The target is an acetyltransferase (GNAT) domain-containing protein from Chryseolinea.

Target sequence: MFFTIHHRNPTLAEYQTLRQRVSWPAFDDALAGAGLSKSLFSVVIQNEHGHTVGMGRIVGDDALYFNIHDVIVVPECQRQGVGKMIVKELLAYADKKGGTNSQIGLSSSKGREAFYRAFGFTERPNDRMGAGMVLVKK

Starting nanobody, numbered sequentially along the chain: QVQLQESGGGLVQAGGSLRLSCAGSGRTVNIFQMAWFRQAPGKEREFVSSILWLNGVTVYRDSVKGRFTIARDNAANAVYLQMNSLKPEDTAVYYCAASVRGSGKVYWGQGTQVTVSS

A model of the two together, with the target as the first chain:
Amino acid sequence: MFFTIHHRNPTLAEYQTLRQRVSWPAFDDALAGAGLSKSLFSVVIQNEHGHTVGMGRIVGDDALYFNIHDVIVVPECQRQGVGKMIVKELLAYADKKGGTNSQIGLSSSKGREAFYRAFGFTERPNDRMGAGMVLVKK
Amino acid sequence: QVQLQESGGGLVQAGGSLRLSCAGSGRTVNIFQMAWFRQAPGKEREFVSSILWLNGVTVYRDSVKGRFTIARDNAANAVYLQMNSLKPEDTAVYYCAASVRGSGKVYWGQGTQVTVSS
């Protein structure tokens, strides 16, 4: 399969479709649109037919803290290096914008920790850092 | 502004080998992926093989796995397709393609004819 990589936010339709394809919880359309508009940088992967098959995005303050979200590859395109391509593009952006002691973070899906370790991410908790914490609003 | 030029096509008997080359020229290029496609008369253009430019990850169409090998030469801005154990069904015009990071823009070569006689 031949892929193209685009430096743009996904459309709302692309985003909601990609989340559905990997069985992630849906967001309300207005909320998703608002969130996407706040992305610092996003990548979209299309196949040779122009179908969107992957994405990833960064949110943060564009200087000190960068958070990777929504690294998605549709099932039929997995294990072909697409996920690696997405993360490399996101890291290149953060590396260009950040400086000494800037932090690039993410929360790995269960079972994907080794994939992210290969890029140099350190798991938490560890000897120096406590566990990551999340509160899901209801 | 990337120009792609294929070479290495020709006539070969079944079971033979050919090596295709694709050289890129132009200014600074943010190549993301290079690929080979082919089109036989009366058929749609089809994917053959691809290579991610920076990390060398390769993909092959099932019908060519084990017979064809894609390789890159970053210093020469070139990609190669080594074609072994050629079959008459491999007869086609072979096209080189390059996708560029960021814009999603794709550049195409003019094609090189590969003909495999039985």

All structures and binding effects here come from computation rather than measurement.

## Variant 1: V106T

With V106T in CDR3, the nanobody is predicted to bind more weakly than the starting design, which serves as the first template. Binder V106 rests against target F2, whereas the variant cannot be placed reliably on the target. Threonine is about the size of valine but trades a methyl for a hydroxyl, so the likely cost is polarity beside an aromatic ring.

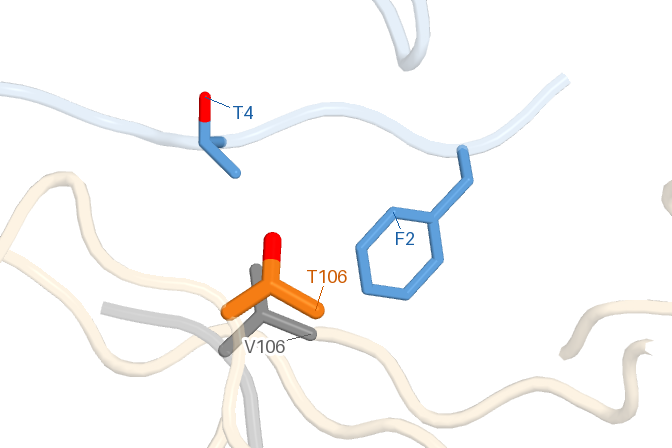
V106T beside target F2 and T4, with the old side chain in gray, the new one in orange and target residues in blue. Each close-up shows one of several predicted models, with close polar atoms joined by dashes; a bond that most other predictions lack is treated as absent in the text.

## Variant 2: S99L

The predicted effect of S99L, also in CDR3, is negative. The serine lies against target F2 and hydrogen bonds to the backbone of target F3. Leucine has no hydroxyl and needs more room, which may suit this close approach poorly. No dependable complex emerges to check that idea, and S99 stays.

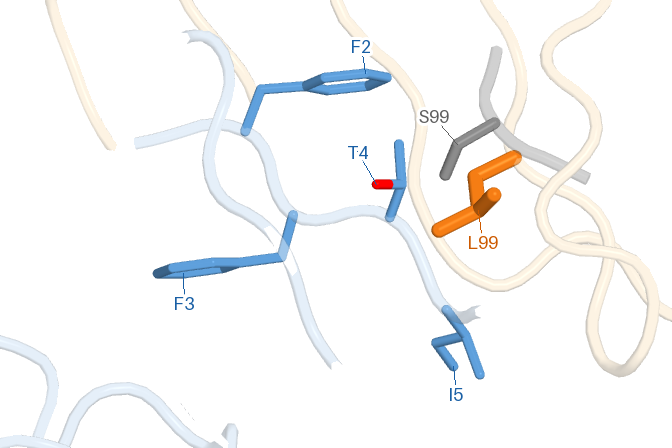
S99L with target F2, F3, T4 and I5.

## Variant 3: G104Y

G104Y makes the modelled interaction weaker and is dropped. In the template, this CDR3 glycine forms a main-chain hydrogen bond with the backbone of target I5. The tyrosine variant has no trustworthy binding geometry. Perhaps a large ring, or the loss of glycine's flexibility, disturbs a loop that runs so near the target.

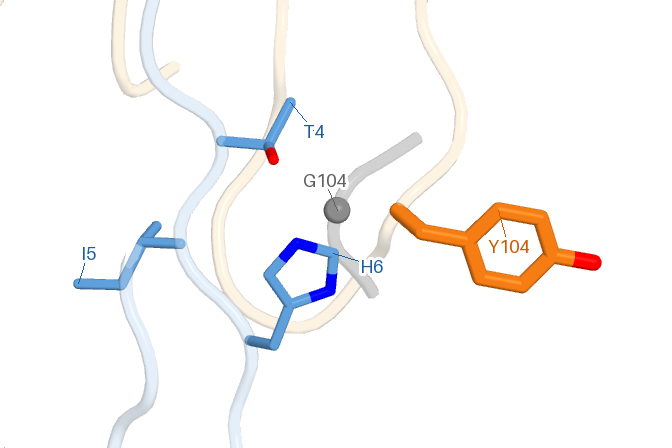
G104Y alongside target T4, I5 and H6.

## Variant 4: F32L + V106I

The double swap F32L + V106I is predicted to bind worse. Binder F32 in CDR1 contacts target I5 and M85, and binder V106 contacts target F2. Both replacements remain hydrophobic, yet the variant's placement is uncertain, which suggests that shape matters too. Neither swap can be blamed individually, and the starting design remains the template.

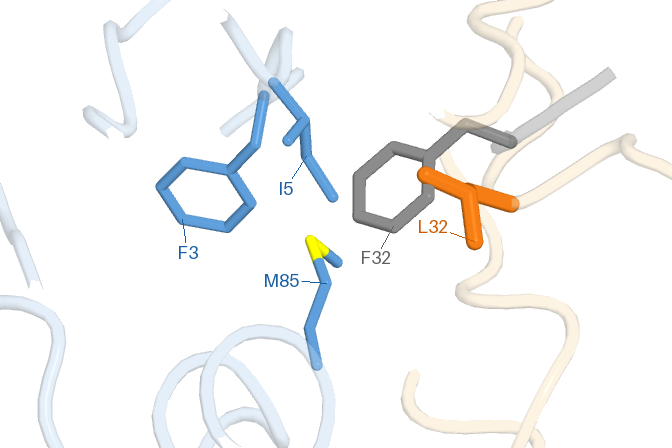
F32L near target F3, I5 and M85.

## Variant 5: L52F

With L52F in CDR2, the nanobody is predicted to bind more tightly. The leucine only grazes target G81 and M85, while phenylalanine settles against target F3, Q80 and V82. The larger, flat side chain probably fills space between the target's N-terminal segment and the start of the helix carrying V82. This variant becomes the template.

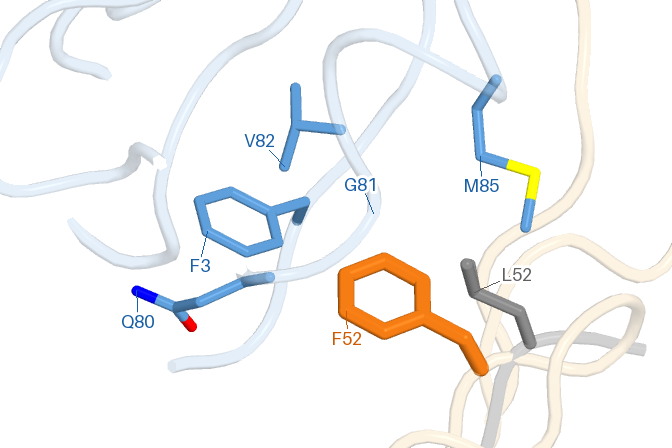
L52F among target F3, Q80, G81, V82 and M85.

## Variant 6: F32Y + F52L

F32Y + F52L has a negative predicted effect. Tyrosine at binder position 32 keeps target I5 and M85 but loses target F3, which F32 reaches in the current template. Leucine at 52 contacts target M85 in place of F3, Q80 and V82. Elsewhere, binder V57, S99 and R101 lose their packing against target Q80, T4 and I5, respectively.

F52L undoes the previous gain, so it plausibly explains part of the decline, and the cost of the tyrosine itself is unknown. Both phenylalanines stay.

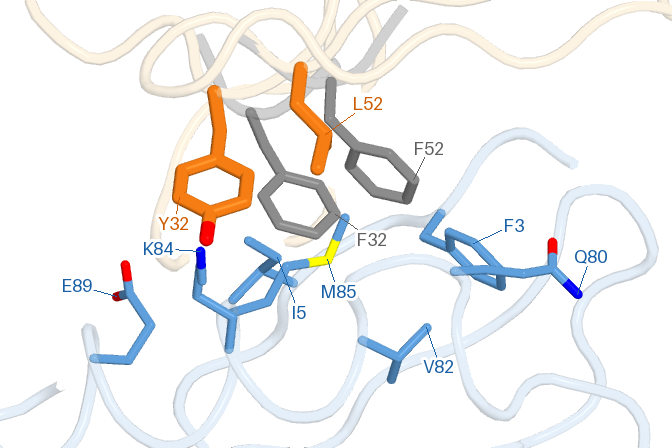
F32Y + F52L with nearby target residues, including F3, I5, Q80, V82 and M85.

## Variant 7: V57D + T58S

The modelled interaction gets much stronger with V57D + T58S in CDR2. Binder V57 leans on target Q80, whereas aspartate forms a salt bridge with target K84. Position 58 has no persistent target contact as either threonine or serine.

The wider interface shifts too. Binder F32 gains target T4, binder F52 trades target Q80 for G81, and binder S103 gains a backbone hydrogen bond to target H6. Binder L54 loses target K88, and the bond between binder G104 and target I5 disappears. Charge pairing is the most obvious explanation for the gain, although the two swaps are never separated. Both enter the template.

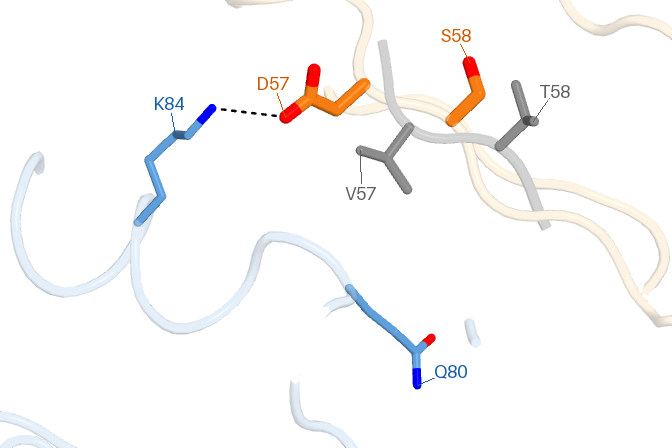
V57D + T58S with target Q80 and K84.

## Variant 8: S99I + V100D

S99I + V100D is predicted to bind far more weakly, so the template is unchanged. Binder S99 fits against target F2 and T4 and hydrogen bonds to the F3 backbone, while binder V100 only brushes target I5. The variant gives no reliable arrangement. Isoleucine, like leucine earlier, replaces a small hydrogen-bonding group with hydrophobic bulk, but the new charge at 100 could also contribute.

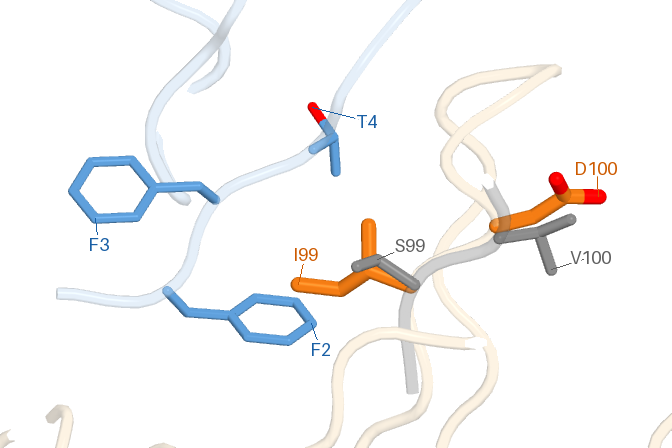
S99I + V100D laid onto the template's pose, with target F2, F3 and T4.

## Variant 9: R101Y + G104W

For R101Y + G104W in CDR3, the predicted effect is strongly negative. Binder R101 lies along target I5 and forms a salt bridge with target E89, and binder G104 now only skims target T4, I5 and H6. Where the new rings would sit is unresolved. Tyrosine cannot supply the positive charge, and tryptophan again puts bulk at 104. Either could be responsible, and neither is kept.

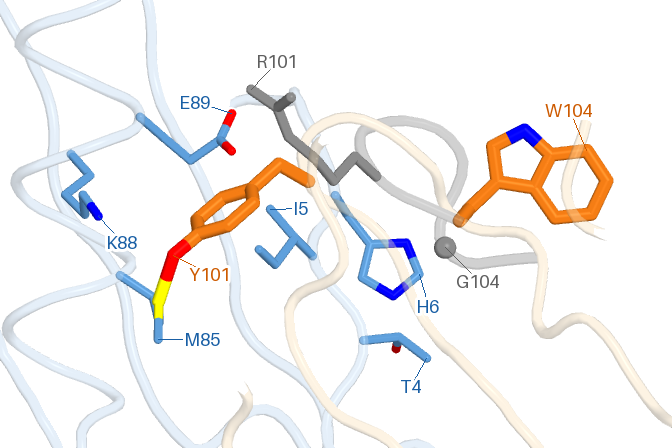
R101Y + G104W with target T4, I5, H6, M85, K88 and E89.

## Variant 10: M34W + N55R

The nanobody carrying M34W + N55R is predicted to bind much worse. Position 34 in CDR1 has only marginal contact with target F2 before and after. In CDR2, N55 lightly touches target K84 and M85, but arginine presses against K84 and brings its positive charge near both K84 and K88.

The salt bridge from binder D57 to target K84 is lost, as are the contacts of binder F52 with target G81 and binder S99 with target T4. Binder G104 regains its backbone bond to target I5. Repulsion is a reasonable suspect, though tryptophan might also disturb the nanobody's own packing. Both swaps are discarded.

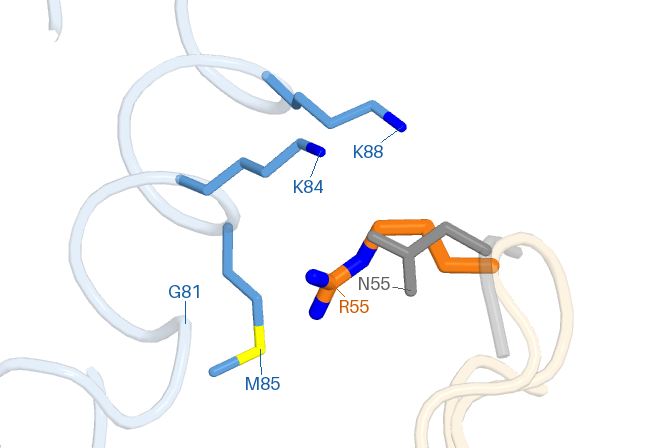
N55R near target G81, K84, M85 and K88.

## Variant 11: V59N

V59N in CDR2 has a positive predicted effect. Valine scarcely reaches target M1 and Q80, whereas asparagine sits against Q80 and hydrogen bonds to its backbone. An amide seems better matched to this loop's polar main chain than a hydrocarbon is. Binder F52 also picks up target V82, and binder L54 recovers target K88. N59 joins the template.

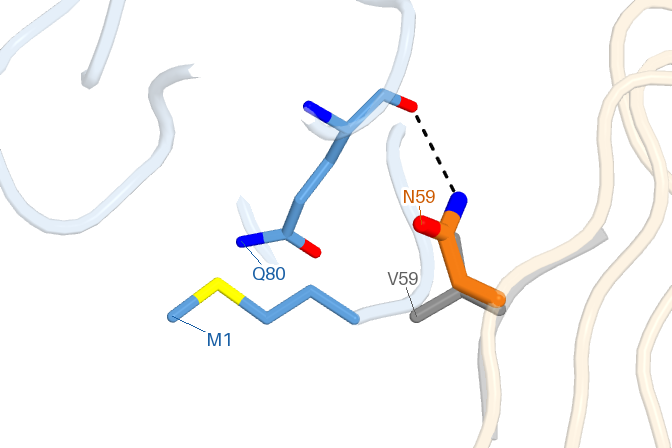
V59N with target M1 and Q80.

## Variant 12: F32L

On its own, F32L makes the modelled interaction much weaker. The phenylalanine spans target F3, T4, I5 and M85, while leucine holds only I5 and M85. Binder F52 loses target G81 and V82, and binder L54 loses target K88, although binder Q33 gains a hydrogen bond to the target M1 backbone. The ring appears to support the neighbouring CDR2 contacts as well as making its own, and F32 stays.

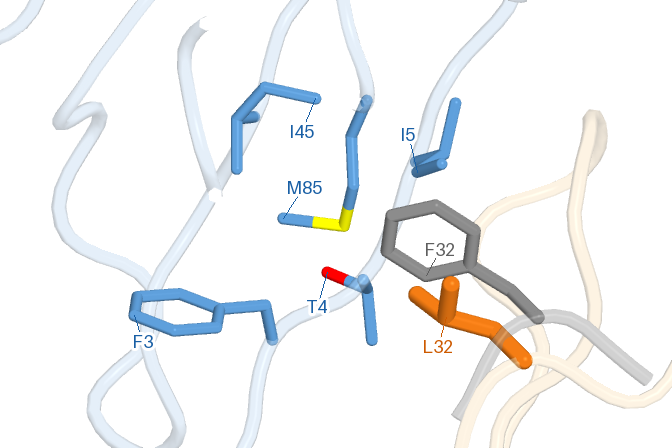
F32L among target F3, T4, I5, I45 and M85.

## Variant 13: K105L

K105L leaves predicted binding about the same. Neither lysine nor leucine at this CDR3 position makes a lasting target contact, which probably explains why removing the charge matters so little. The template retains K105.

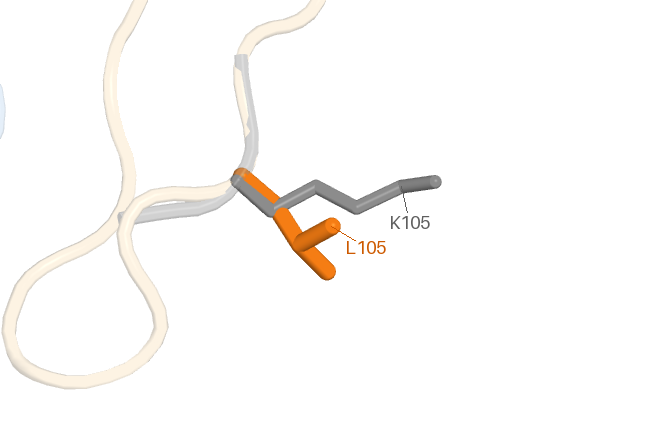
K105L, with no target residue close enough to be drawn.

## Variant 14: M34F + G104R

M34F + G104R is predicted to bind far worse and is not carried forward. Position 34 still hardly meets target F2. Arginine at 104 makes firmer contact with target H6 than glycine does, but binder G102 loses its main-chain bond to target H7. Binder A97 also loses target F2, and binder L54 loses target K88. This fits the idea that bulk at 104 distorts CDR3, although a contribution from M34F cannot be excluded.

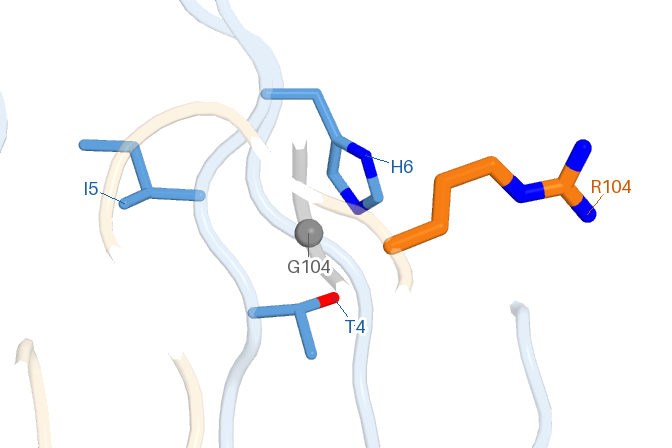
G104R alongside target T4, I5 and H6.

## Variant 15: Q33H + L54S

With Q33H + L54S, the nanobody is predicted to bind better. In CDR1, histidine preserves glutamine's contact with target F2 and its hydrogen bond to the F3 backbone, and it adds packing against F3. Binder F52 gains contact with target F3 as well. In CDR2, L54 rests on target K88, while serine only grazes M85 and K88.

Closer packing around target F3 may outweigh the lost leucine contact, but the serine could help in ways the contacts don't show. Both swaps are kept.

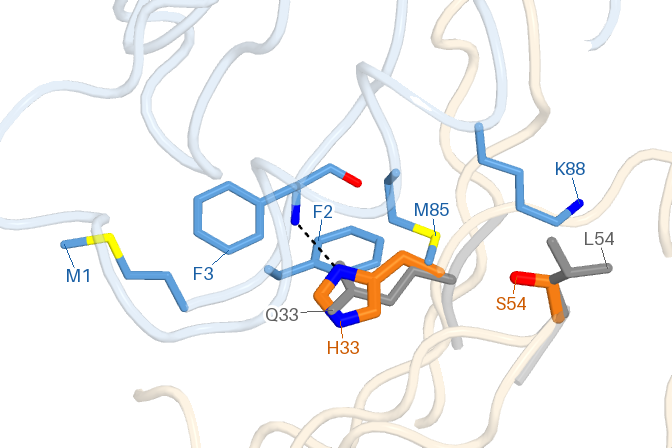
Q33H + L54S with target M1, F2, F3, M85 and K88.

## Variant 16: F32I

The predicted effect of F32I is strongly negative. Of target F3, T4, I5 and M85, isoleucine retains only I5. Binder F52 also loses target F3 and V82, and binder R101 no longer lies against target I5. As with leucine, a branched aliphatic side chain apparently cannot cover the surface that the ring does, so the template stands.

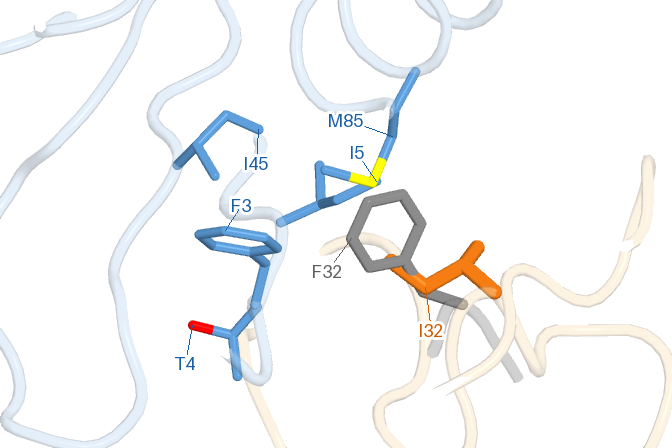
F32I among target F3, T4, I5, I45 and M85.

## The final design

The best design is variant 15, which carries Q33H + L52F + L54S + V57D + T58S + V59N. It is predicted to bind far more tightly than the starting nanobody, and its interface is modelled with confidence.

Final sequence: QVQLQESGGGLVQAGGSLRLSCAGSGRTVNIFHMAWFRQAPGKEREFVSSIFWSNGDSNYRDSVKGRFTIARDNAANAVYLQMNSLKPEDTAVYYCAASVRGSGKVYWGQGTQVTVSS

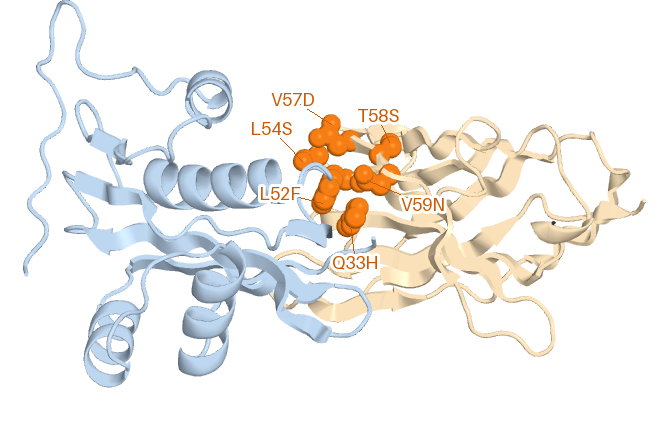
The whole final complex, with the target in pale blue, the binder in pale orange and side chains that differ from the start as orange spheres.

## What this target wants from a binder

The predictions favor a binder that grips the target's N-terminal segment through both side chains and backbone. Binder H33, A35, F37, A97, S99 and V106 surround target F2. Hydrogen bonds run from binder S50 to target M1, from binder H33 and S99 to target F3, and from binder G102 and S103 to the target's I5 to H7 stretch. Phenylalanine is preferred at binder positions 32 and 52, where the rings link this segment to the helix around target M85.

Around that hydrophobic centre, the models favor matched polar groups: an acid at binder 57 for target K84, an amide at 59 for the target Q80 backbone, and arginine at 101 for target E89.

They argue against leucine or isoleucine at binder position 32, hydrophobic bulk at 99, large side chains at 104 and a polar threonine at 106. Positive charge at 55, near target K84 and K88, and aromatic residues at 34 also look unfavorable, though that evidence comes only from paired swaps.